# A minibinder against a bacterial (2Fe-2S)-binding protein

The binder covered a patch of a bacterial (2Fe-2S)-binding protein where loops bearing arginines, cysteines, threonines and a tryptophan met an acidic helical stretch. All structures and binding effects here came from computation, not experiment.

Target sequence: MRTYTVEVEGFEPFAIDEGAKLALAIERAGIDISHRCGGNARCTTCRVAFLSKEPPMGAKEHDCLEEDGVLGEFRLSCQIRADRDMRVRVLMRASEQGWDPGVELEP

Starting binder, 65 residues: GPGYVTLAEVEAMLRAILEEYRGRATEFDVRFPMREHIRQLPFISEEMRKEAFRLRRRMLEEEFQ

In silico complex, binder last:
Amino acid sequence: MRTYTVEVEGFEPFAIDEGAKLALAIERAGIDISHRCGGNARCTTCRVAFLSKEPPMGAKEHDCLEEDGVLGEFRLSCQIRADRDMRVRVLMRASEQGWDPGVELEP
Amino acid sequence: GPGYVTLAEVEAMLRAILEEYRGRATEFDVRFPMREHIRQLPFISEEMRKEAFRLRRRMLEEEFQ
Repeated sequence: MRTYTVEVEGFEPFAIDEGAKLALAIERAGIDISHRCGGNARCTTCRVAFLSKEPPMGAKEHDCLEEDGVLGEFRLSCQIRADRDMRVRVLMRASEQGWDPGVELEP
Repeated sequence: GPGYVTLAEVEAMLRAILEEYRGRATEFDVRFPMREHIRQLPFISEEMRKEAFRLRRRMLEEEFQ
């Protein structure tokens, strides 16, 4: 299984298997990223800013961000499957927002 | 003409959702049901759908700003 490295700014880098959901990998690394809708591109709380080259954006993510008027401002980590090394900043940590992370993420 | 959704009907739907959540949910919890209800509306033109999302953004800004 091919792996890549994810670096979340402010945390130790970790490995992610190719095709794995970025939001889930971040959570499993012990980082309390929000995912209020359970990773369905509906709530936009799984926000990351890319500090490295962004992967392509799928239609589901695009339409959600466009509907909210924030296209181009951040990415939805629940809609990103690992295809490269990634360096990102988590924008909405549940602890910082004062809420429960949300509905359980699916692989 | 056919029974196409009007902006007034959309507004009434969104206000009902907002009232149901008033005082007990974050903006992000309200954003999800509003998006889902707009996406599920039958007989809505693409232009009206875009206007529905603009209205939603304005209503959320007014309520949670």

The binder faced this patch with helices 2 and 3 and the loop before helix 2. Each variant was built on, and compared with, the best design so far, called the incumbent.

## R39H

R39H reduced predicted engagement with the target. In helix 2, binder R39 had formed a salt bridge with target E67, despite lying near the positive target R42. The variant could not be placed reliably, but a shorter, mostly neutral histidine would probably have given up that bridge.

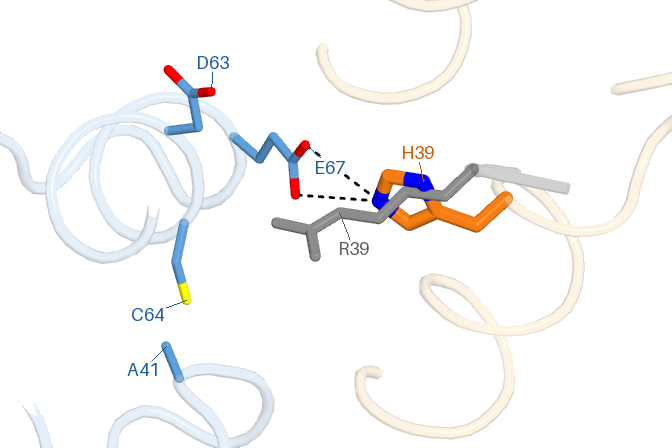
R39H near target D63, C64 and E67, with the old side chain gray, the new one orange and target residues blue. Throughout, dashed lines are the polar contacts of just the one model drawn; the text goes by what most predictions agree on, which may be fewer bonds.

## R31I and R39N

With R31I and R39N, predicted affinity fell sharply. Binder R31, in helix 2, had hydrogen-bonded to target T44 and paired with target D68, close to the like-charged R47. Both replacements removed positive charge facing the acidic stretch, but the pose was uncertain and their effects could not be separated.

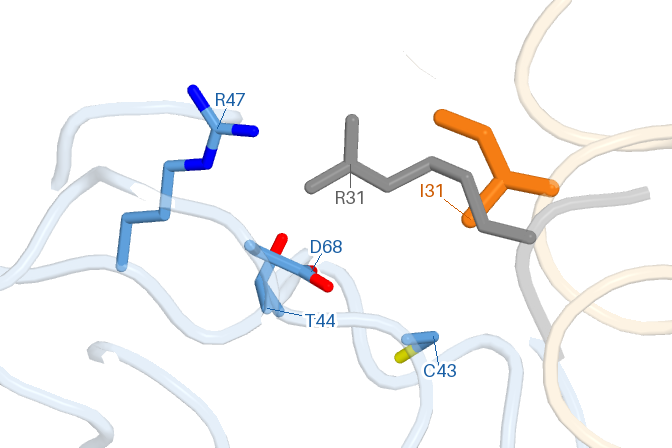
R31I beside target T44, R47 and D68.

## D29W

The D29W variant was expected to bind far less tightly than the incumbent. Binder D29, in helix 2, had made a salt bridge with target R36. No dependable pose emerged; trading a small charged partner for a bulky ring was a plausible cause.

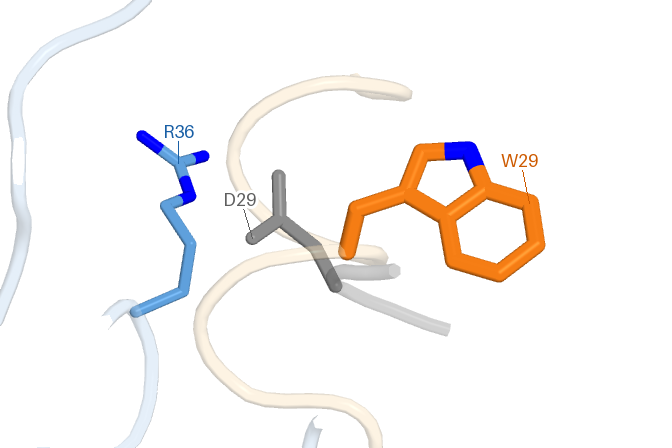
D29W beside target R36, with the variant laid onto the earlier design's pose.

## F28W and F53M

In the F28W and F53M variant, the modelled interaction was greatly weakened. Binder F28, in helix 2, had nestled against target T45, R47, M92 and W99, while binder F53, in helix 3, rested on target E67. Tryptophan might have crowded its site, but with an unresolved pose neither replacement could be singled out.

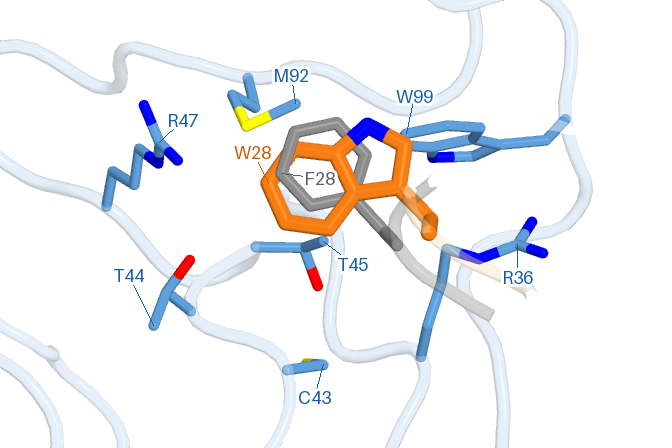
F28W among target T45, R47, M92 and W99.

## R35V

Carrying R35V, the binder formed a much weaker predicted interaction. From helix 2, binder R35 had lain along target R42, hydrogen-bonded to its backbone and bridged to target E67 and D68. The variant's placement was uncertain, though valine lacked the reach and charge to link loop and helix that way.

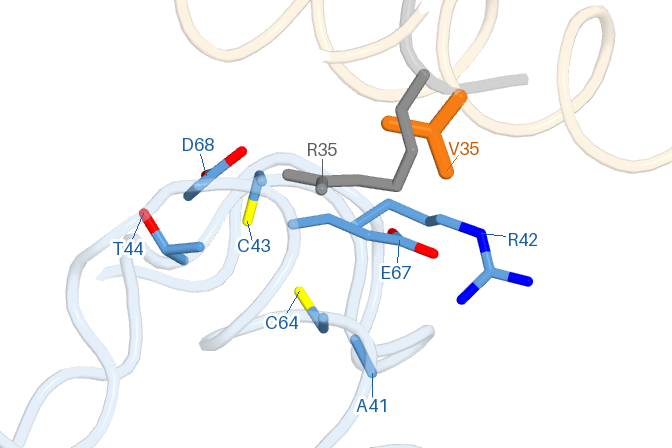
R35V near target R42, E67 and D68.

## T26I

T26I gave a tighter predicted binder and became the incumbent. In the binder's loop, threonine had touched target W99; isoleucine kept that contact and also reached target R36. A larger nonpolar side chain probably helped by fitting against both.

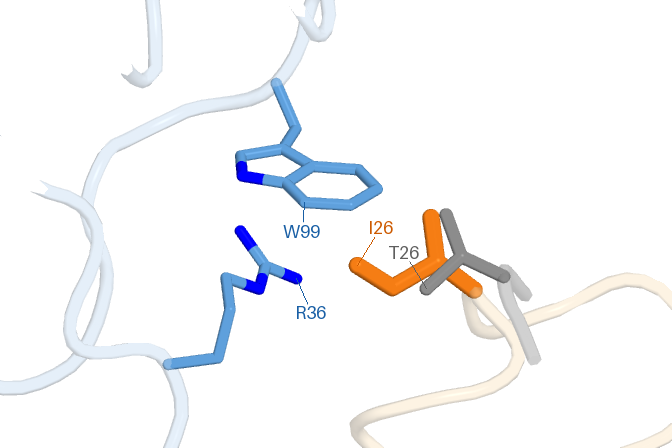
T26I beside target R36 and W99.

## F28K

F28K greatly reduced predicted engagement. It put a flexible, charged lysine where the binder's ring had met target T45, R47, M92 and W99. No pose could be trusted, but lost aromatic packing and repulsion from target R47 were reasonable suspects.

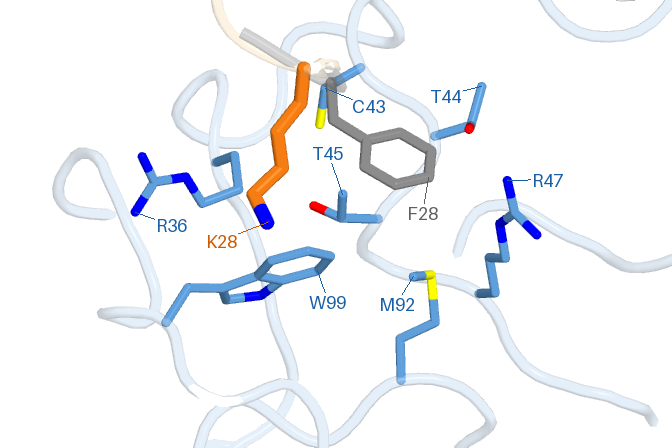
F28K near target T45, R47, M92 and W99, with the variant laid onto the earlier design's pose.

## I26M

As a result of I26M, predicted affinity decreased. The binder's methionine still touched target W99 but lost target R36, recalling the original threonine. Hydrophobicity alone seemed insufficient, and isoleucine's branched shape may have fitted better.

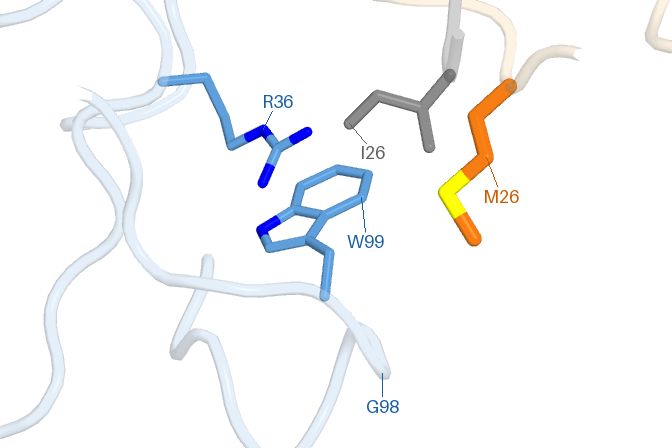
I26M beside target R36 and W99.

## E36K

The E36K variant was expected to bind far more weakly. Binder E36, in helix 2, had leaned on target R42 and formed a salt bridge with it. Lysine held no lasting contact, and a hydrogen bond from binder R35 to the backbone of target C64 also disappeared. The charge reversal probably turned attraction to R42 into repulsion.

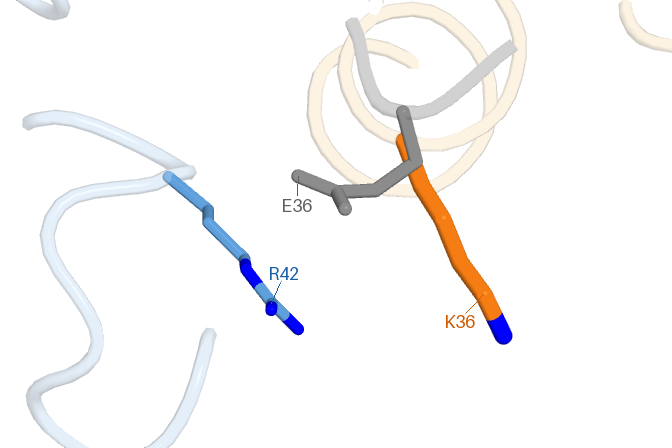
E36K beside target R42.

## P33I

In the P33I variant, the modelled interaction was greatly strengthened, making it the incumbent. Neither residue at this helix 2 position touched the target consistently. However, neighbouring binder F32 gained contact with target C37 and C43, although binder R35 lost its hydrogen bond to the target C64 backbone. Proline distorts helices, so removing it may have let F32 settle more closely.

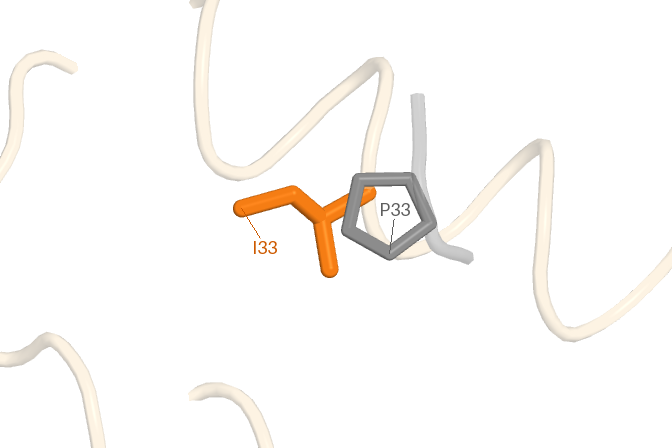
P33I, with no target residue close enough to be drawn.

## F53T

Carrying F53T, the binder formed a weaker predicted interaction. Threonine, like phenylalanine, touched target E67, but binder R57 lost its hydrogen bond to that residue's backbone. Binder F28 gained contact with target C43 and binder R31 a hydrogen bond to target T44, apparently without compensating. The smaller side chain may have supported helix 3 less well.

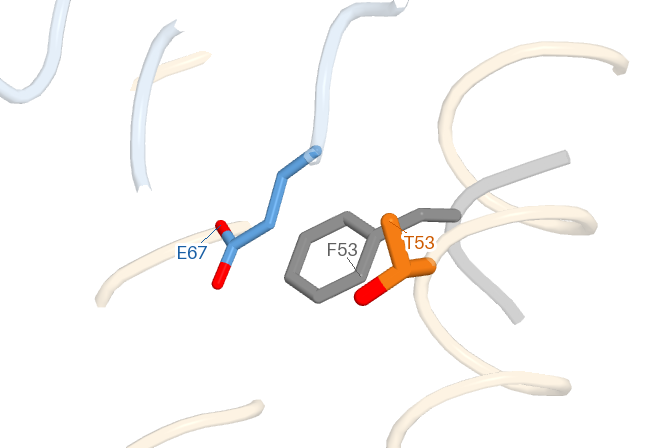
F53T beside target E67.

## F28Y and E36D

F28Y with E36D gave a tighter predicted binder, and both were carried into the new incumbent. Binder Y28 stayed against target T45, M92 and W99 but no longer R47. Binder D36 kept the salt bridge to target R42 without glutamate's packing. These contacts did not explain the gain, and neither replacement was tested alone.

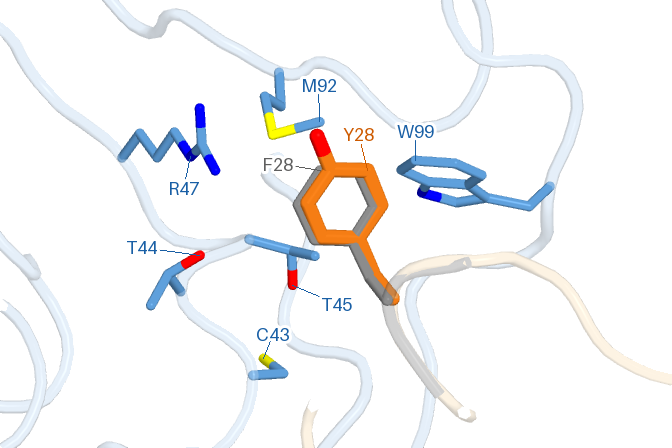
F28Y among target T45, R47, M92 and W99.

## F53H

F53H left predicted engagement comparable, and the incumbent stayed. Histidine still rested on target E67, and binder R56 gained a hydrogen bond to that residue's backbone. Set beside the threonine result, this suggested that a flat ring suited the position, even a polar one.

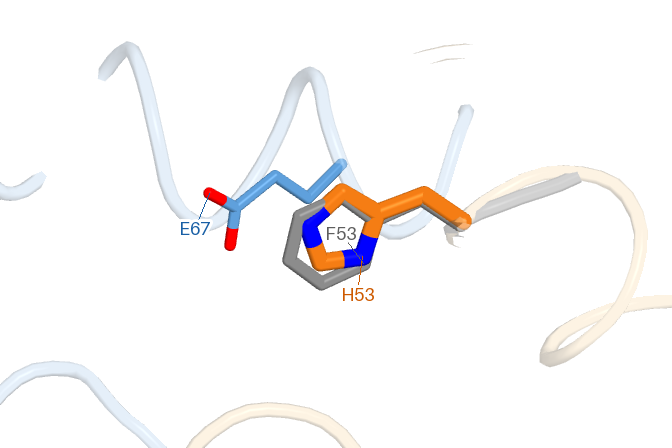
F53H beside target E67.

## R31Q

With R31Q, predicted affinity held, and the replacement was not kept. The binder's glutamine gave up the salt bridge to target D68 but escaped the like charge of target R47, and hydrogen-bonded to target T44, D68 and the C43 backbone. Binder R57 lost contact with target G69. Gains and losses apparently balanced.

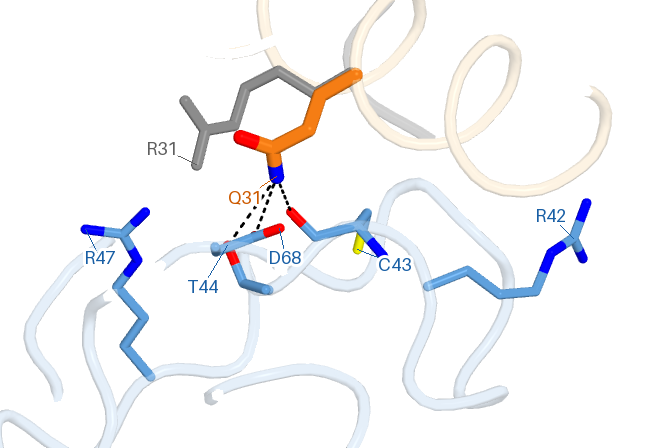
R31Q among target C43, T44, R47 and D68.

## D29E and R35A

The D29E and R35A variant was expected to bind far less tightly. Binder E29 kept the salt bridge to target R36 and added packing there, while binder R31 gained packing against target D68. Alanine at 35, however, abandoned target R42, C64, E67 and D68. Given R35V, losing the arginine was the likelier cause, though D29E was never isolated.

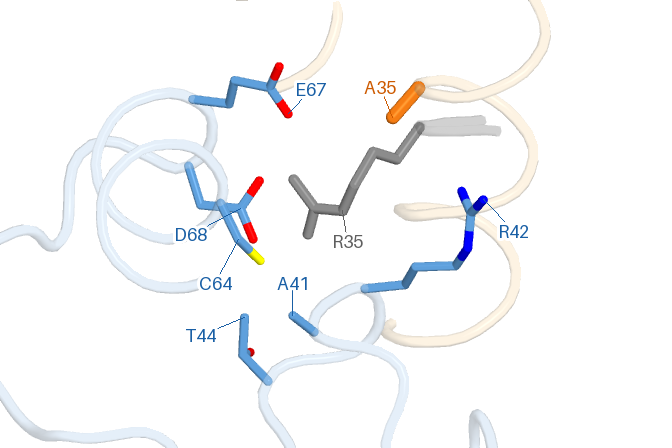
R35A near target R42, C64, E67 and D68.

## R39M

In the R39M variant, the modelled interaction was greatly weakened. Methionine lost the salt bridge to target E67 and found no stable contact. Binder R35 also lost its links to target D68 and the R42 backbone, and binder R49 its bridge to E67, although binder R31 gained packing against D68. Binder R39 thus seemed to steady a wider charged network.

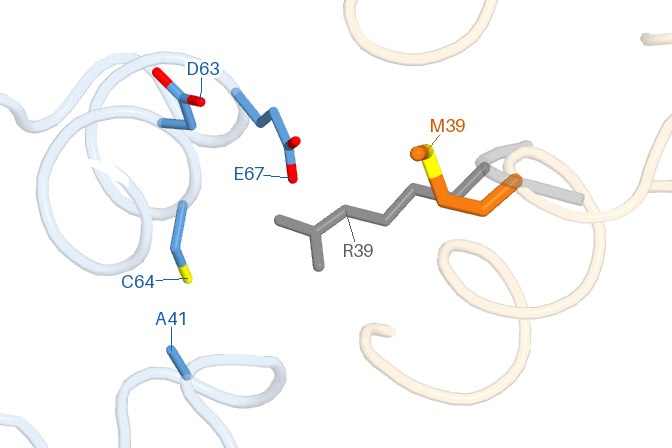
R39M near target D63, C64 and E67.

## The final design

The best design carried T26I, F28Y, P33I and E36D. It was predicted to bind far better than the start, with a confidently modelled interface.

Final sequence: GPGYVTLAEVEAMLRAILEEYRGRAIEYDVRFIMRDHIRQLPFISEEMRKEAFRLRRRMLEEEFQ

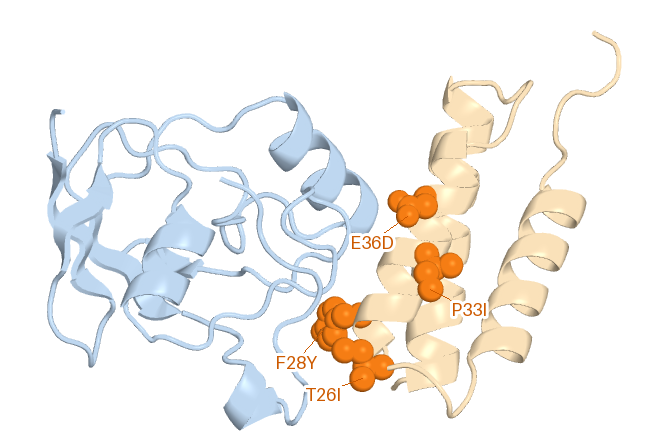
The final complex, with the target pale blue, the binder pale orange and side chains that differ from the start as orange spheres.

## What the target wanted from a binder

The predictions favored arginines at binder positions 35 and 39, facing the target's acidic stretch at E67 and D68. Every variant lacking either fared worse. Binder R49, R56 and R57 also met this stretch but were never varied. Acids at binder 29 and 36 complemented target R36 and R42, respectively, and position 31 accepted arginine or glutamine.

For packing, the predictions favored isoleucine at binder 26 and phenylalanine or tyrosine at 28, both against target W99, and a ring at 53 against target E67. Isoleucine at 33 seemed to help indirectly, through binder F32. They disfavored proline at 33, lysine at 28 or 36, tryptophan at 29, threonine at 53, and methionine or threonine at 26.